# Mutating a minibinder against a Bacillus cereus type VII secretion effector

The target is the TIGR04197 family type VII secretion effector from Bacillus cereus.

Target sequence: MATSMKNVSNTNQITTNRSITKASRITLSVNAQAQKINQQMLDLTRKLCGNFQQAVDNIHSAAKEFERMDNELQKTFH

Starting binder: SPFKESLEYLKKLQKASEKHEKGLKKDLKILEELLKENPGEAKEIKKNIRESKEALAIVEKLNRGIKEAIKIVEEFIKKEEEKEEKKKQ

In silico complex, binder last:
């Protein structure tokens, strides 16, 4: 009789702990899903901005060389 | 021509950036749905929504910048072509 009541008490504690653990795992899955979506979006945004900055730098360098060559041409033909 | 190479690169970047903008808008809808379905996690999901909206604003600005850069490069290509025509005269 005493052993039977201990077993019931232990079963209730285990069931309660598993319910809490299950809810915690579901919560982490949702947060992990949201974080993964967010991180992928931020990583690609950062990459695209970096690629654009490089393109701007290349265009700026090309524009400087074009202006230098244009100035040289004017000196030659005047 | 470095301007023609830059134009080709900018057009590829424009396509990639526009695809990303559409993806960000779609992902924001997914996050808003997760928020409605999981009110117990609202604080963390709202943080991710805020950060994604900031990224979307950056990408929208980026897309405008890419369009302007394309216009600038097209003007330099036009100037190159005009100077080549004048040399032939």
């Amino acid at each position: 009789m005493a052993t039977s009541m201990k077993n019931v008490s232990n079963t209730n504690q285990i069931t309660t702990n598993r319910s809490i653990t299950k809810a915690s795992r579901i919560t982490l899955s949702v947060n992990a899903q949201a974080q993964k979506i967010n991180q992928q979006m931020l990583d690609l945004t950062r990459k695209l901005c970096g690629n654009f900055q490089q393109a701007v730098d290349n265009i700026h360098s090309a524009a400087k060389e074009f202006e230098r060559m244009d100035n040289e041409l004017q000196k030659t033909f005047h | 021509s470095p301007f023609k190479e830059s134009l080709e690169y900018l057009k590829k970047l424009q396509k990639a950036s526009e695809k990303h903008e559409k993806g960000l808008k779609k992902d924001l809808k997914i996050l808003e749905e997760l928020l409605k379905e999981n009110p117990g996690e609202a604080k963390e999901i709202k943080k991710n929504i805020r950060e994604s909206k900031e990224a979307l604003a950056i990408v929208e600005k980026l897309n405008r910048g890419i369009k302007e850069a394309i216009k600038i490069v097209e003007e330099f290509i036009k100037k190159e072509e005009e100077k080549e025509e004048k040399k032939k005269q």

All structures and binding outcomes here come from computation, and none is measured.

## Design 1: F3W

Predicted binding for F3W shows a loss relative to the baseline, the starting binder. In binder helix 1, F3 rests against target A62, A63 and F66. Tryptophan keeps the alanines but loses F66. Binder P2, S6 and K79 also lose contacts, although I45 gains target V30. The larger ring may unseat this end of the interface.

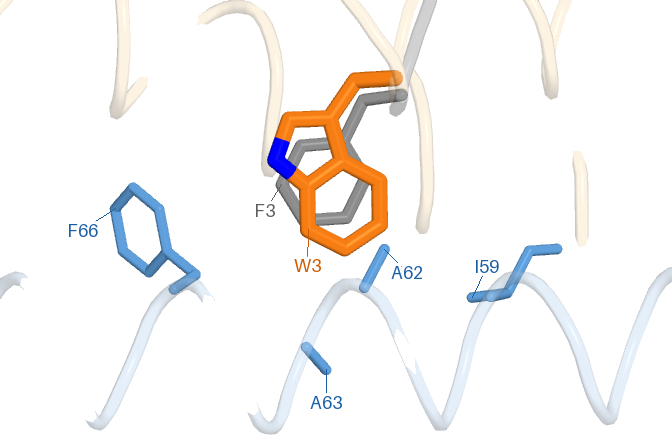
F3W near target I59, A62, A63 and F66 (blue), with the old side chain (gray) overlaid on the pose of the new (orange). In every panel, a dashed line is a polar contact in that particular model; only those that persist from model to model count as bonds in the text.

## Design 2: F3D

Modelled binding strength for F3D seems far lower than for the baseline. The ring that meets target A62, A63 and F66 is gone, and the binder cannot be placed reliably. A short, charged side chain probably suits this nonpolar patch poorly.

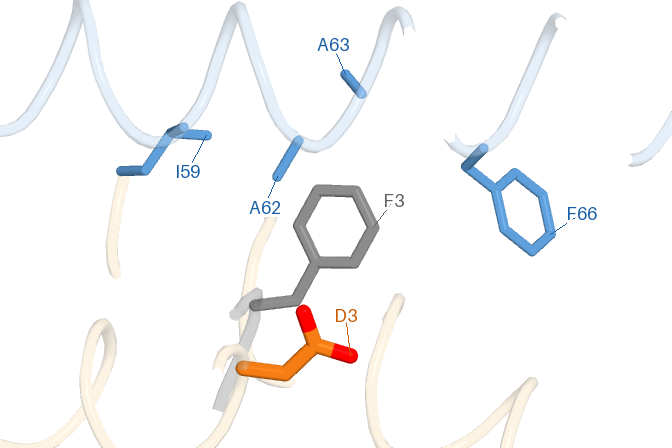
F3D with target I59, A62, A63 and F66.

## Design 3: F76L

So here's the deal with F76L: it is predicted to bind about the same. In binder helix 2, F76 contacts target A63 and F66, whereas leucine only grazes target I59. Binder K79 loses target F66, while I45 gains target V30. The ring appears dispensable, but the baseline keeps it.

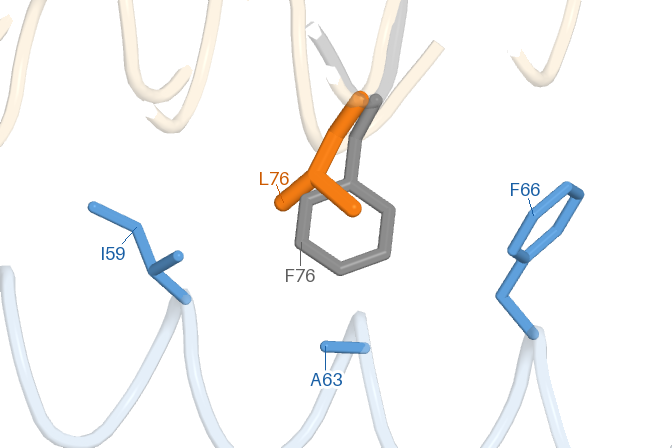
F76L with target I59, A63 and F66.

## Design 4: I66F

For I66F, computed binding deteriorates sharply. Binder I66, in helix 2, sits against target F52, and the variant has no dependable bound arrangement. A flat ring may fit this spot less well than branched isoleucine.

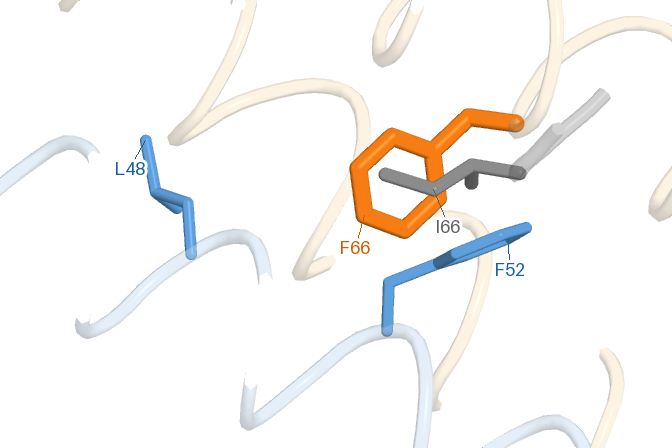
I66F with target L48 and F52.

## Design 5: L10K

Checked in silico, L10K looks like a major downgrade. L10, in binder helix 1, lies against target F52 and I59; with lysine, no convincing complex emerges. Burying a charge between these hydrophobic residues is the likely cost.

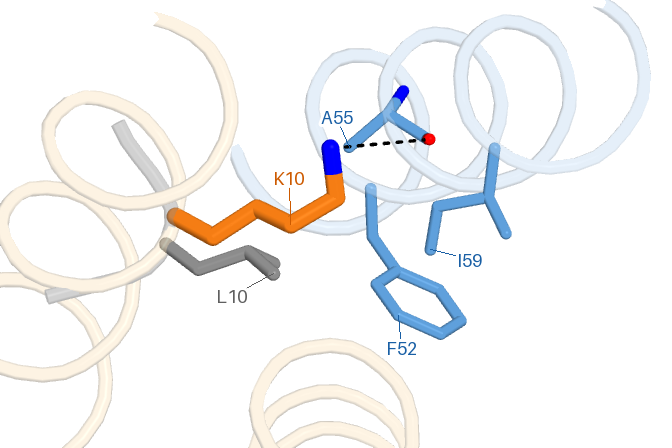
L10K with target F52, A55 and I59.

## Design 6: I66L

The binding prediction for I66L is a loss relative to the baseline. Leucine touches target F52 just as isoleucine does, so the contacts do not explain the result. Since the residues are the same size, the position of the branch may matter.

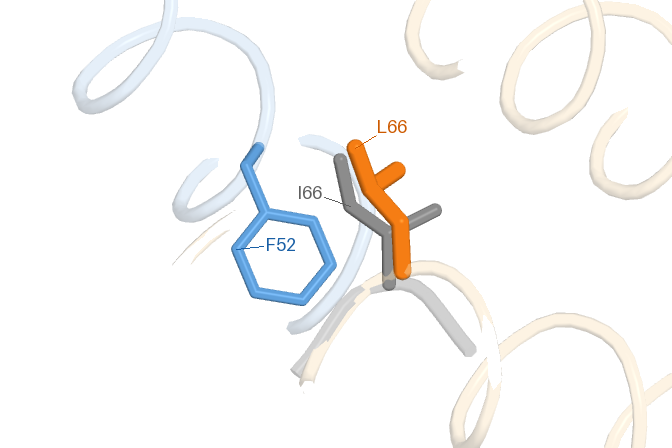
I66L with target F52.

## Design 7: N48M

Predicted binding strength for N48M seems higher than for the baseline. In binder helix 2, N48 contacts target A34 and N38, hydrogen bonding to the latter. Methionine gives up that bond, keeps both neighbours and reaches target Q35, while binder L31 loses target A34. The longer, flexible side chain plausibly covers this surface well enough to repay the lost bond. N48M joins the baseline.

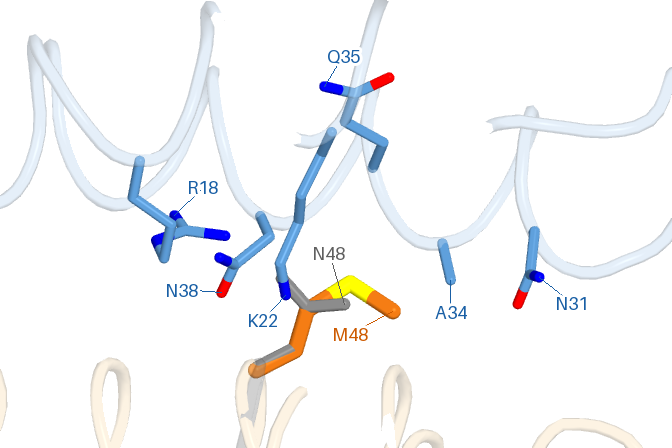
N48M near target N31, A34, Q35 and N38, with the old binder overlaid on the new pose.

## Design 8: A69V

Here's the deal with A69V: it is predicted to bind far worse. A69, in binder helix 2, meets target F52 with just a methyl group, and valine leaves the binder's placement uncertain. There may be no room for branching here, and valine is also less favorable in a helix.

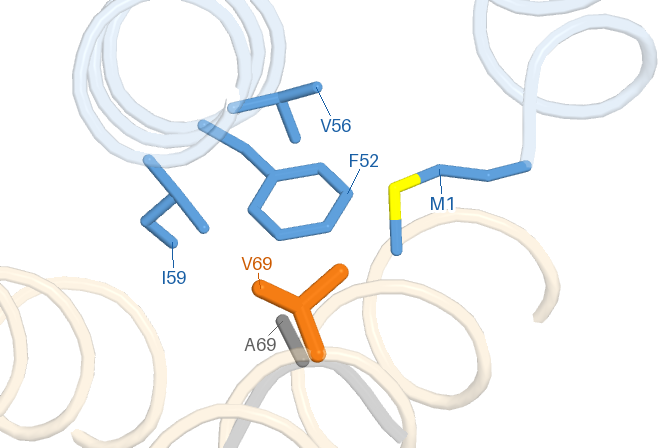
A69V laid onto the earlier pose, near target F52, V56 and I59.

## Design 9: Y9E

For Y9E, binding is expected to deteriorate greatly. Y9, in binder helix 1, covers target N51 and A55, while the glutamate variant yields no trustworthy complex. Trading a broad ring for a charge probably removes useful packing.

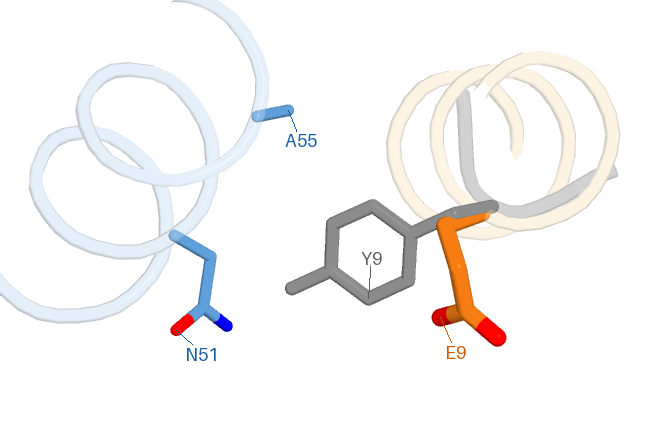
Y9E laid onto the earlier pose, near target N51 and A55.

## Design 10: D27F

Checked in silico, D27F looks like an upgrade. In the baseline, D27 of binder helix 1 touches only target M41. Phenylalanine keeps that contact and adds target I37 and N38. A nonpolar ring likely suits the isoleucine and methionine better than a carboxylate, which is costly to strip of water. The baseline now carries D27F and N48M.

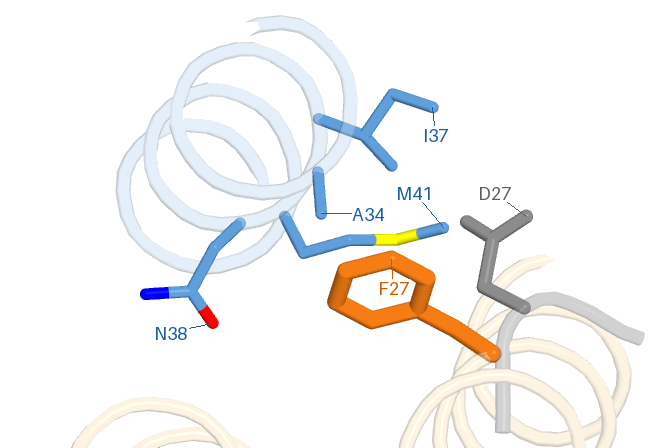
D27F with target A34, I37, N38 and M41.

## Design 11: K83R

Computed binding for K83R comes out at parity with the baseline. K83, late in binder helix 2, touches target F66 and forms a salt bridge with target D70. Arginine retains only the F66 contact, suggesting that the bridge contributes little. K83 stays.

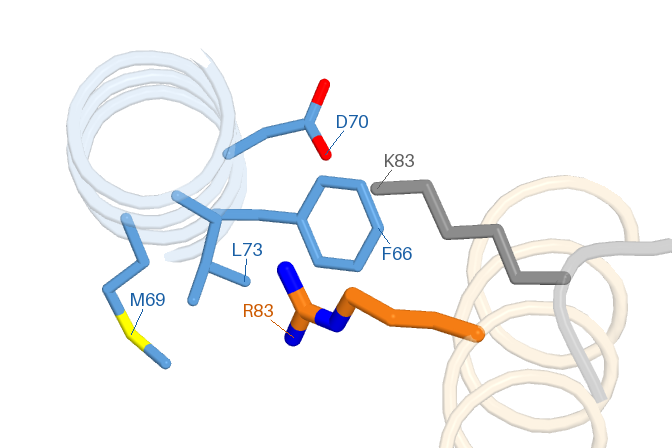
K83R with target F66, M69, D70 and L73.

## Design 12: L10W

Modelled binding strength for L10W seems lower than for the baseline. Tryptophan keeps leucine's contacts with target F52 and I59 and adds A55 and V56. However, binder P2, S6 and A69 lose target A62, I59 and F52, respectively. The bulky ring may gain local contact by propping its neighbours away from the target.

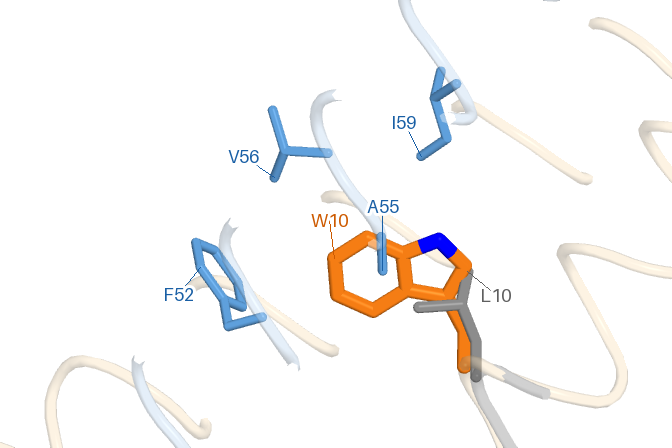
L10W with target F52, A55, V56 and I59.

## Design 13: F76L with D27F and N48M

The deal with F76L on the current baseline: predicted binding is about the same. Leucine merely brushes target I59 and A63, replacing the ring's contacts with A63 and F66, and binder K79 again loses target F66. Both backgrounds suggest a tolerant position, and F76 remains.

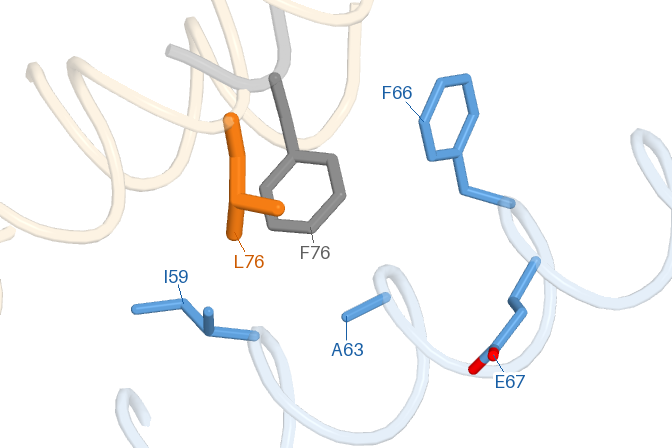
F76L with target I59, A63, F66 and E67.

## Design 14: E60K

For E60K, predicted binding persists essentially unchanged. Neither glutamate nor lysine makes lasting contact with the target from this position in binder helix 2, which probably explains why reversing the charge matters so little. E60 stays.

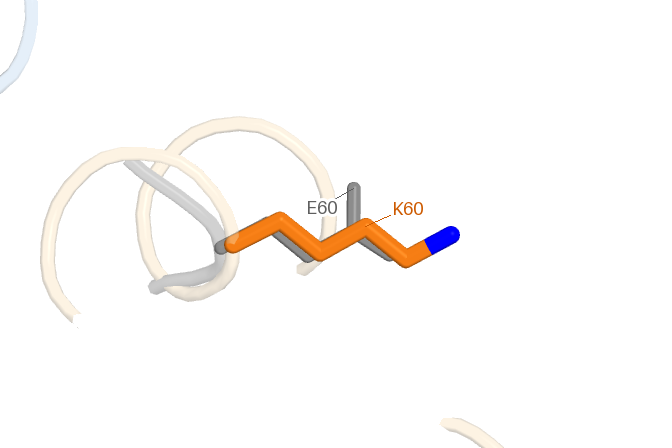
E60K with the old binder overlaid on the new pose and no target residue close enough to draw.

## Design 15: I66W

Checked in silico, I66W looks like a downgrade. Tryptophan still meets target F52, and binder S17 gains target L48, but binder P2, F3 and S6 lose target A62, A63 and I59, respectively. A shape mismatch may shift the start of helix 1. Size alone cannot explain this position, since the smaller phenylalanine fares worse against its own baseline.

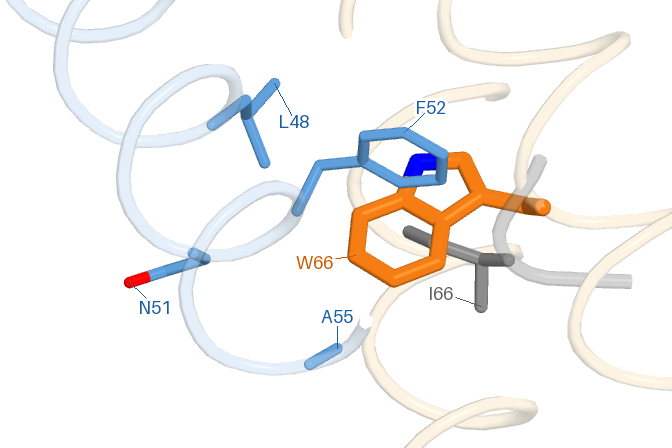
I66W with target L48, N51, F52 and A55.

## Design 16: E51Q

The binding prediction for E51Q is parity with the baseline. From binder helix 2, both residues hydrogen bond to target N38 and lean on target L42. Reach and hydrogen bonding are preserved, and the charge appears unnecessary. E51 stays.

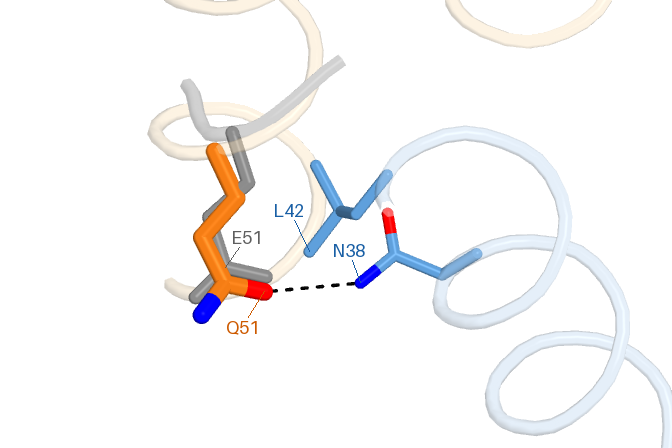
E51Q with target N38 and L42.

## Design 17: P2A

Computed binding strength for P2A seems level with the baseline. P2, at the start of binder helix 1, rests on target A62, which alanine only skims. That contact appears to matter little by itself, and P2 remains.

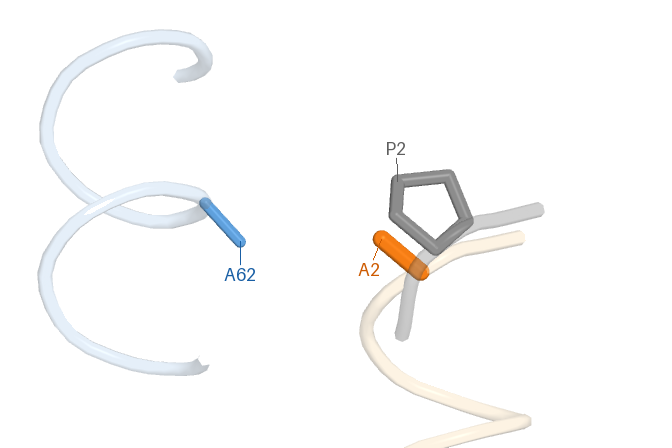
P2A with target A62.

## Final design and what the target wants

The best design carries D27F and N48M. It is predicted to bind far better than the starting binder, with a confidently modelled interface.

Final binder: SPFKESLEYLKKLQKASEKHEKGLKKFLKILEELLKENPGEAKEIKKMIRESKEALAIVEKLNRGIKEAIKIVEEFIKKEEEKEEKKKQ

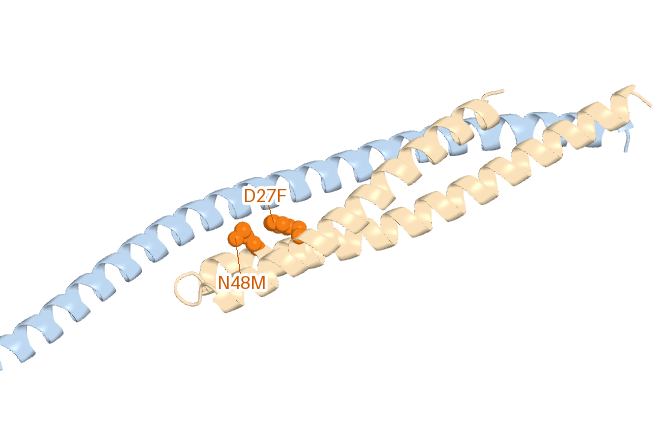
The final complex, with the target pale blue, the binder pale orange and the side chains of D27F and N48M as orange spheres.

The predictions favor nonpolar coverage of the target helix from A34 to M41: phenylalanine at binder position 27 against target I37, N38 and M41, and methionine at 48 against target A34, Q35 and N38. Nearby, binder E51 and S52 hydrogen bond to target N38, and H20 to target M41 and T45, though no mutation isolates the value of these bonds.

Around target F52, the predictions favor a close aliphatic fit from binder L10, I66 and A69. They disfavor extra bulk at all three, lysine at 10 and even leucine at 66. They also favor the rings of binder F3, against target A62, A63 and F66, and Y9, against target A55. Acidic residues at either position, and tryptophan at 3, are changes to avoid. Binder positions 2, 51, 60, 76 and 83 tolerate the mutations tried, with no predicted gain.